The target is an AlpA family phage regulatory protein from Sphingomonadales.

Target sequence: MTETANTQPTSPERLVYRQRDLQELLGLSRNAIERLIAEHGLSPPIQLGPRSKGWLASEVHDWLDKRKAEREQRERPERPCA

Starting nanobody, numbered sequentially along its chain: QVQLVESGGGSVQAGGSLRLSCAASGNTSIVNAYGWFRQGPGKEREGVASIYRLLGDTYYTDSVKGRFTISQDNAKNTIYLQMNSLKPEDTAMYFCAGARMYDGDGPYASDFDYWGRGTQVTVSS

Predicted complex (target, then binder):
Amino acid sequence: MTETANTQPTSPERLVYRQRDLQELLGLSRNAIERLIAEHGLSPPIQLGPRSKGWLASEVHDWLDKRKAEREQRERPERPCA
Amino acid sequence: QVQLVESGGGSVQAGGSLRLSCAASGNTSIVNAYGWFRQGPGKEREGVASIYRLLGDTYYTDSVKGRFTISQDNAKNTIYLQMNSLKPEDTAMYFCAGARMYDGDGPYASDFDYWGRGTQVTVSS
């Protein structure tokens, strides 16, 4: 079940995540983020200016939704651990 | 501000099974990965298994693949290690650990910020 009004907190939606913001959002190191881009379909950052880049929040959230759906599809009806 | 308490250790014959539990409390919302580590007598601590909390991805060291399973119950803030087909080489003190920033390639102790006191597992021949 993925109808989720499960979005960001009630504060205004952020349109762009910078490197540190994305790391804190996902709880992952810089190297882990790079692997997600290279190997797991996370969109790379976009150029915002001459020395400025970031991730579109919509693309990060779409990627998260895709990964959650993949997890649910692949989970076999396994025995619960307990 | 995060406490981790392991339980479920003990003595068992080779081939047996044990299930370790780790109860997490405190500010657990900042923990993004959990891991199990072990330290045998006279050995360095090694990573055993880890789980990325948000998406459930897991990693296992080669020596336990197929025998050990890490899992989480986020509603109870509890992490488990099911250990099957135990061998004397699995004898060690087992530690639960939590990380704010997970590197994703498996549990490296330097990436984990919070540690339990450990629970002893002893496997007899």

All structures and binding outcomes here are computed, not measured.

## Design 1

Editing binder Tyr52 to Phe, in the CDR2 loop, reduces predicted binding. Tyr52 rests against target Leu28 and hydrogen-bonds to the backbone of target Leu26, while the variant cannot be placed reliably. Phe lacks only the hydroxyl, so that bond probably matters.

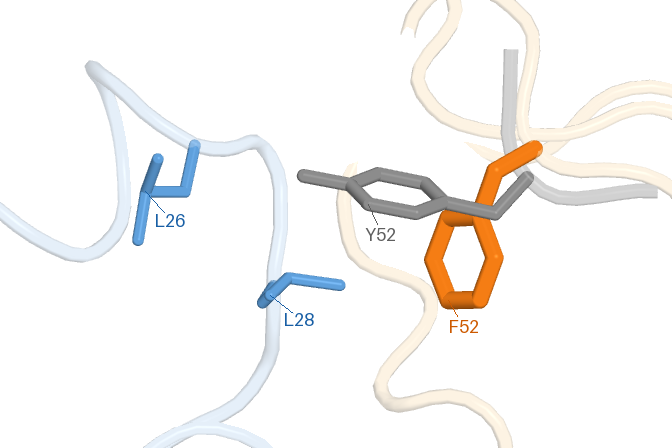
Tyr52 to Phe overlaid on the incumbent's pose, with the old side chain gray, the new one orange, and target Leu26 and Leu28 blue. Here and below, any dashes link polar atoms that lie close in one sampled model; only those that persist from model to model count as bonds in the text.

## Design 2

Binder Asp103 to Leu, in CDR3, is predicted to be damaging. Asp103 hydrogen-bonds to target Ser29 and holds target Arg35 through a salt bridge and a backbone hydrogen bond. Leu has no polar side chain to offer, which may explain the variant's uncertain placement.

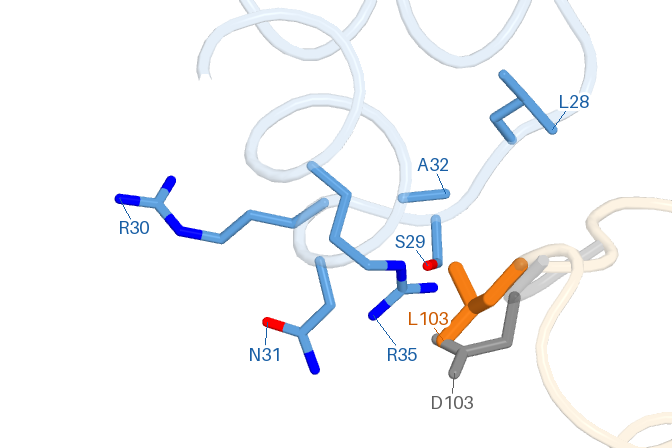
Asp103 to Leu, overlaid near target Ser29 and Arg35.

## Design 3

With binder Gly56 to Ser, in CDR2, predicted binding is essentially unchanged. Either residue only grazes target Arg71. Elsewhere, target Arg35 trades its salt bridge with binder Asp105 for a hydrogen bond to the backbone of binder Gly104. The starting design remains the incumbent.

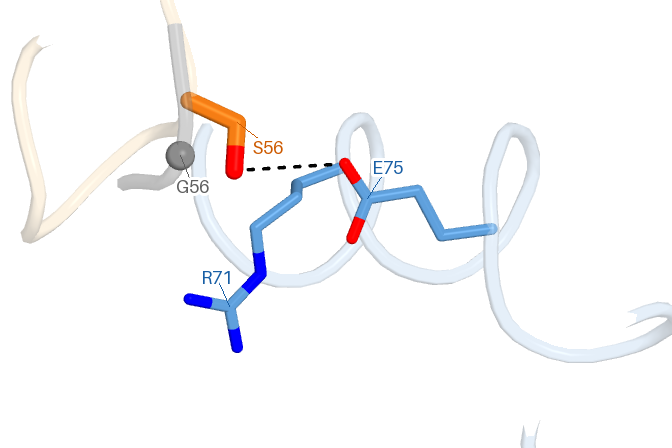
Gly56 to Ser beside target Arg71 and Glu75.

## Design 4

Binder Asp57 to Tyr, in CDR2, greatly improves predicted binding. A salt bridge to target Arg67 gives way to packing against target Leu36 and His40, with a hydrogen bond to the latter. Covering this helical patch with a ring appears more valuable than pairing charges.

Nearby, binder Leu54 and Leu55 gain contact with target Lys68, and the Leu55 backbone bonds to target Arg74, though binder Met101 leaves target Gln23. Tyr57 is carried forward.

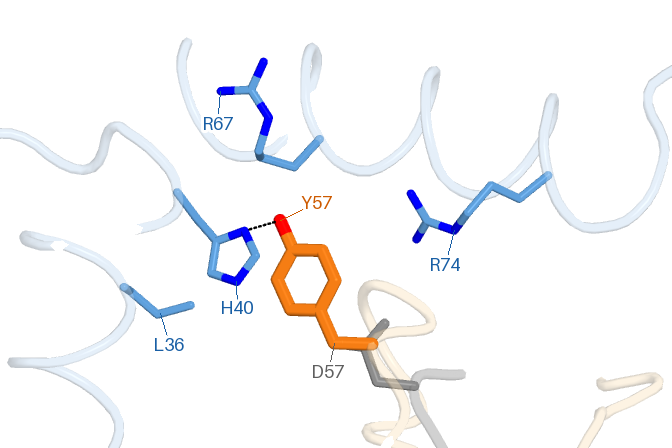
Asp57 to Tyr among target Leu36, His40, Arg67 and Arg74.

## Design 5

Together, binder Met101 to Thr and Asp103 to His are predicted to be advantageous. The smaller Thr101 keeps contact with target Leu28 and Ser29 but loses Gly27. His103 leans on target Ser29, where Asp made a hydrogen bond. These contacts do not explain the gain, and neither edit can be credited alone. Both join the incumbent.

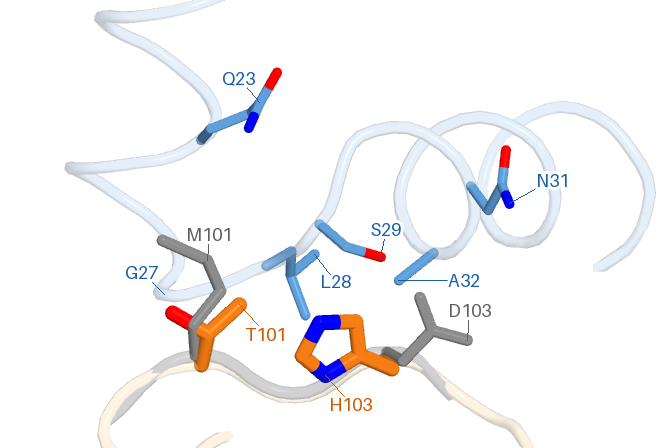
Met101 to Thr and Asp103 to His near target Gly27, Leu28 and Ser29.

## Design 6

Binder Leu55 to His makes the nanobody far less likely to bind, by the model. Leu55 nestles among target Trp63, Leu64, Arg67 and Lys68, whose rings and carbon chains offer a greasy surface. Polar His probably suits it poorly, and no dependable binding mode emerges.

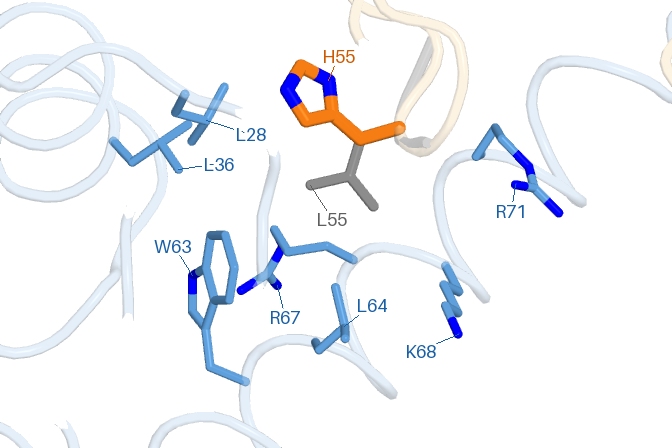
Leu55 to His, overlaid near target Trp63, Leu64, Arg67 and Lys68.

## Design 7

Combining binder Leu55 to Met with Tyr57 to Asn sharply reduces predicted binding. The edits alter both the side chain against target Trp63 and Leu64 and the ring against target Leu36 and His40. The resulting complex is uncertain, and either edit could be responsible.

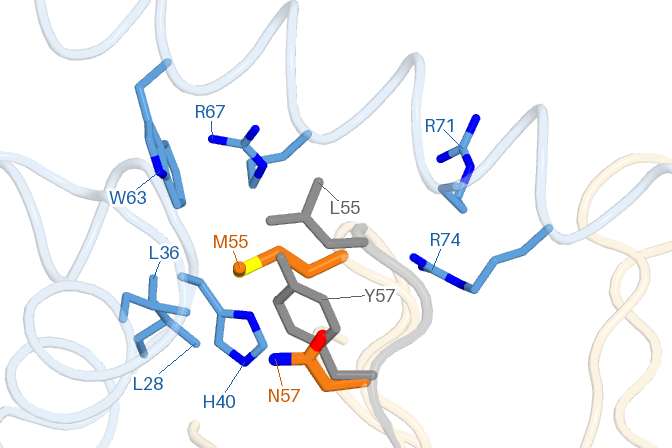
Leu55 to Met and Tyr57 to Asn, overlaid near target Leu36, His40 and Trp63.

## Design 8

Binder Tyr57 to Val scores far below the incumbent. Val still touches target His40 but not Leu36, and binder Leu55 loses target Lys68, although binder Tyr102 picks up target Ala32. Hydrophobicity alone seems insufficient here without the ring's reach.

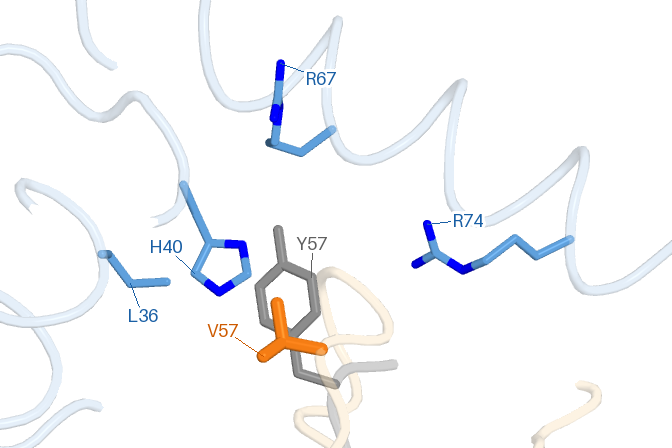
Tyr57 to Val beside target Leu36 and His40.

## Design 9

Binder Leu54 to Met, Arg100 to Asn and Tyr102 to Gln are jointly predicted to be very damaging. In the incumbent, Leu54 meets target Leu64, Arg100 merely brushes target Gly27, and Tyr102 lies against target Leu28. The variant has no trustworthy placement, and the loss cannot be assigned to one edit.

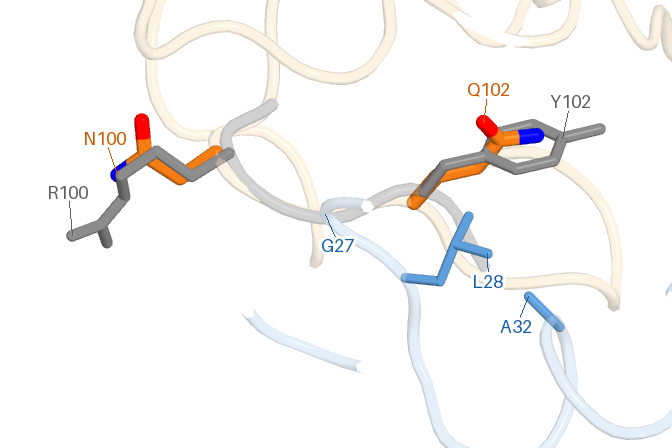
Tyr102 to Gln and Arg100 to Asn, overlaid near target Gly27, Leu28 and Ala32.

## Design 10

With binder Leu54 to Gln, Leu55 to Val and His103 to Leu, predicted binding falls steeply. The original leucines both contact target Leu64, and His103 touches target Ser29. The new arrangement is unclear. Poorer hydrophobic packing in CDR2 is plausible, but Leu103 is also unfavorable alone in design 2.

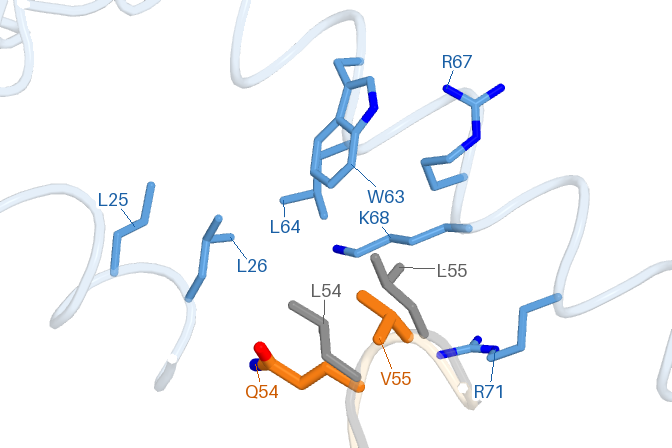
Leu55 to Val and Leu54 to Gln, overlaid near target Trp63, Leu64 and Lys68.

## Design 11

On its own, binder Tyr57 to Asn greatly reduces predicted binding. Small, polar Asn probably cannot replace the ring against target Leu36 and His40, and the model finds no convincing fit. This edit could therefore account for design 7 without Met55.

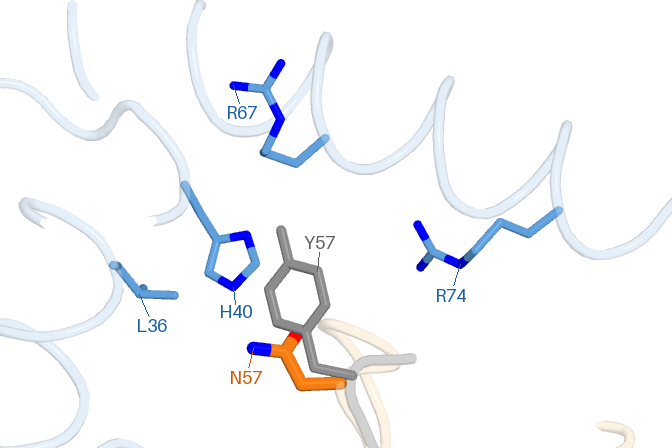
Tyr57 to Asn, overlaid near target Leu36 and His40.

## Design 12

A design with binder Asn32 to Gly, Leu54 to Ile and Gly104 to Tyr scores far below the incumbent. Beforehand, Asn32 in CDR1 touches target Gly27, Leu54 meets target Leu64, and Gly104 skims target Ala32 and Arg35. Lost contact, altered branching or added bulk could each matter, but the variant's geometry is too uncertain to say.

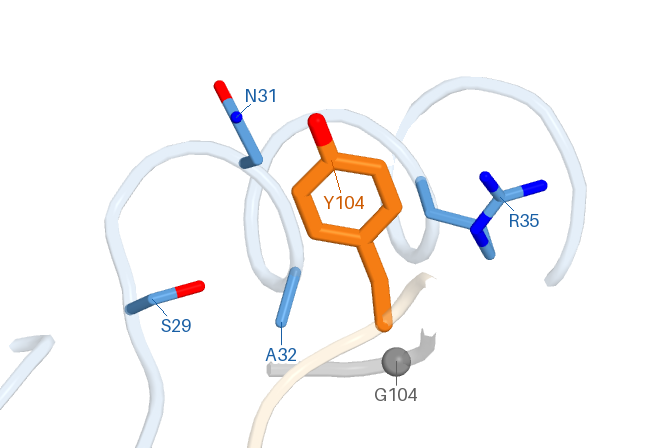
Gly104 to Tyr, overlaid near target Asn31, Ala32 and Arg35.

## Design 13

Binder Tyr52 to His, Tyr57 to Arg and Tyr102 to Gln make binding much less likely, by the model. Tyr52 and Tyr102 both cover target Leu28, while Tyr57 covers target Leu36. More polar replacements presumably suit these leucines poorly, though no reliable complex emerges and the effects cannot be separated.

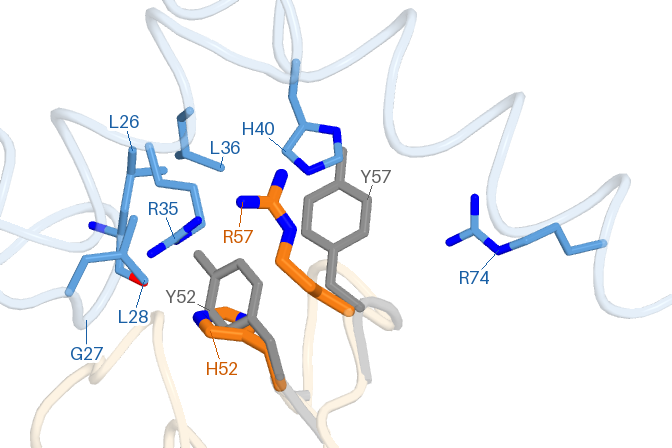
Tyr57 to Arg and Tyr52 to His, overlaid near target Leu26, Leu28, Leu36 and His40.

## Design 14

After binder Tyr57 to Asp, Thr101 to Met and His103 to Asn, predicted binding is greatly reduced. Asp57 regains its salt bridge to target Arg67, Met101 reaches target Gln23, and Asn103 hydrogen-bonds to target Ser29 and Arg35. However, the ring's packing disappears, and binder Leu55 loses target Lys68 and Arg74. Undoing design 4 is a plausible cause.

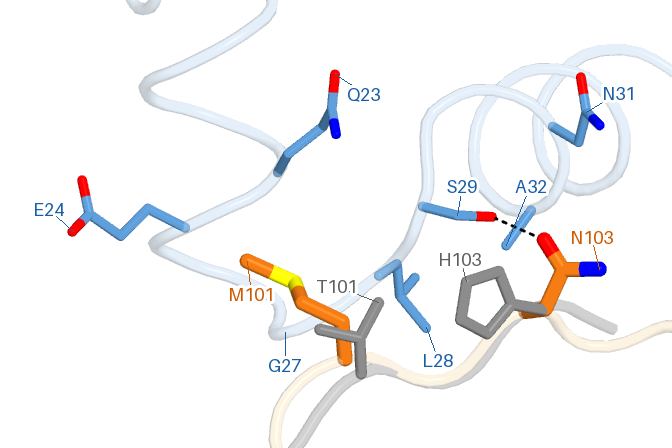
Thr101 to Met and His103 to Asn near target Gln23, Gly27, Leu28 and Ser29.

## Design 15

Binder Tyr102 to Ile is predicted to be highly damaging. Tyr102 pairs its backbone with those of target Gly27 and Ser29 while resting on Leu28. Ile, branched near the backbone and lacking a ring, may disturb both interactions, although its placement is unresolved.

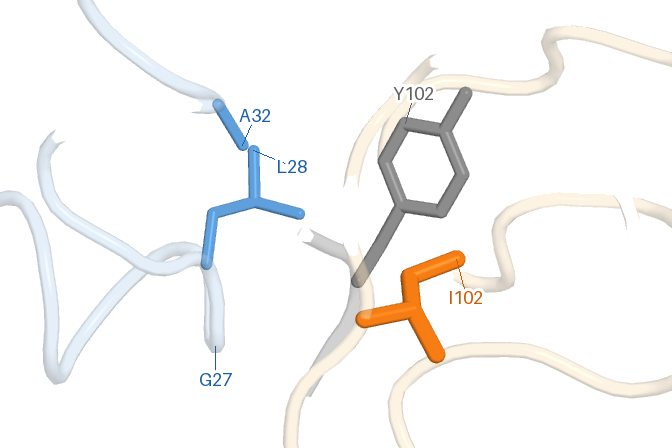
Tyr102 to Ile beside target Gly27, Leu28 and Ala32.

## Design 16

Changing binder Asn32 to Leu strongly reduces predicted binding. Asn32 sits against target Gly27, whereas the variant cannot be positioned with confidence. The exposed backbone of a loop glycine may favor a polar or flat neighbor.

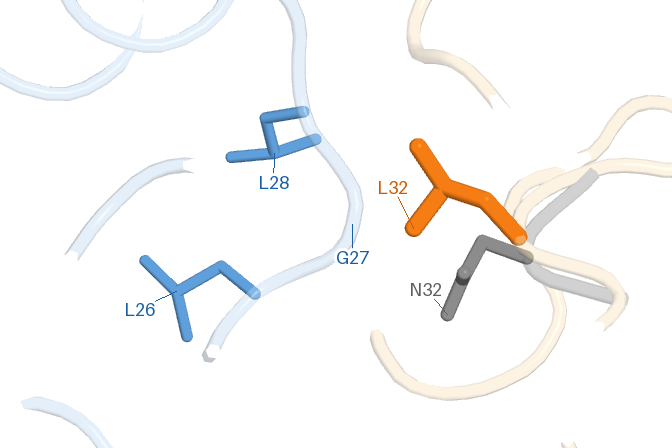
Asn32 to Leu, overlaid near target Leu26, Gly27 and Leu28.

## Design 17

Binder Asn32 to His is predicted to be tolerated, scoring about level with the incumbent. His preserves the contact with target Gly27, consistent with a preference for a flat, polar group. The incumbent keeps Asn32.

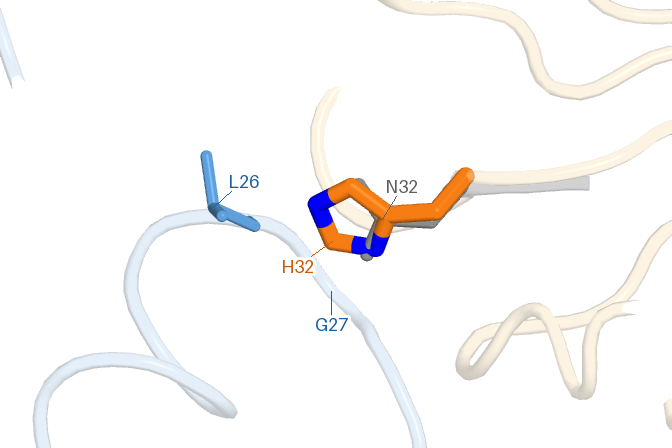
Asn32 to His beside target Leu26 and Gly27.

## Design 18

Binder Thr28 to Ile, Tyr102 to Trp and Gly104 to Pro together improve predicted binding. Trp102 retains the backbone pairing and extends its packing from target Leu28 to Ala32 and Leu36. Where Gly hardly made contact, Pro104 settles against target Asn31, Ala32 and Arg35, with a backbone hydrogen bond to Arg35.

Binder position 28, in CDR1, has no consistent target contact before or after. Broader CDR3 packing probably explains the gain, though no edit is isolated. All three are kept.

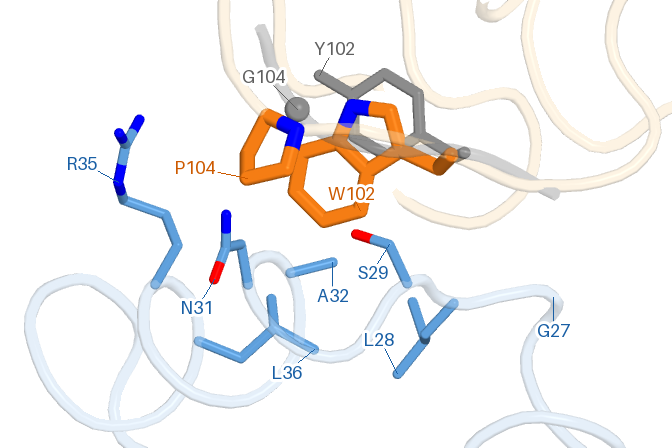
Tyr102 to Trp and Gly104 to Pro among target Leu28, Asn31, Ala32, Arg35 and Leu36.

## What the predictions favor

Design 18 is the best overall, with a confidently modelled interface and predicted binding far above the start. It carries binder Ile28, Tyr57, Thr101, Trp102, His103 and Pro104.

Final sequence: QVQLVESGGGSVQAGGSLRLSCAASGNISIVNAYGWFRQGPGKEREGVASIYRLLGYTYYTDSVKGRFTISQDNAKNTIYLQMNSLKPEDTAMYFCAGARTWHPDGPYASDFDYWGRGTQVTVSS

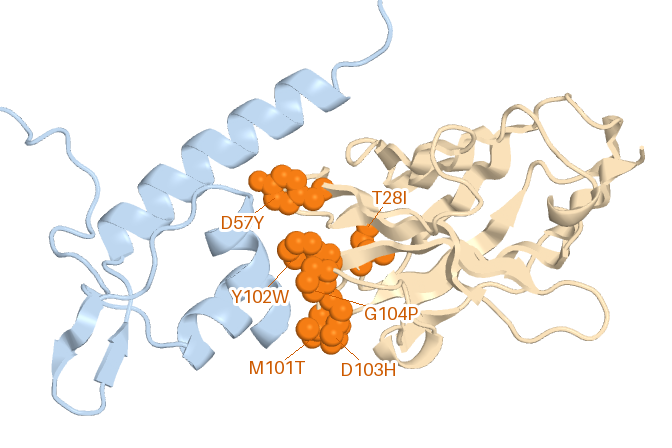
The final complex, with the target pale blue, the binder pale orange and side chains that differ from the start as orange spheres.

In the binder's CDR2, the predictions favor Tyr52 with its hydroxyl toward the target Leu26 backbone, Leu55 against target Trp63 and Leu64, and an aromatic Tyr57 spanning target Leu36 and His40. Binder Leu54 adds neighboring packing. Binder Tyr59 and framework Gln72 hydrogen-bond to target Arg35 and Glu75 respectively, though their importance is untested.

In CDR3, they favor a large aromatic at 102, its backbone paired with the target's loop. Thr101, His103 and Pro104 are supported only in combinations. In CDR1, position 32 accepts polar Asn or His.

The edits to avoid, by the model, are Phe at binder position 52, His at 55, small side chains at 57, Ile at 102, and Leu at 32 or 103. Overall, this target appears to reward close hydrophobic packing and backbone hydrogen bonds more than salt bridges to its arginines.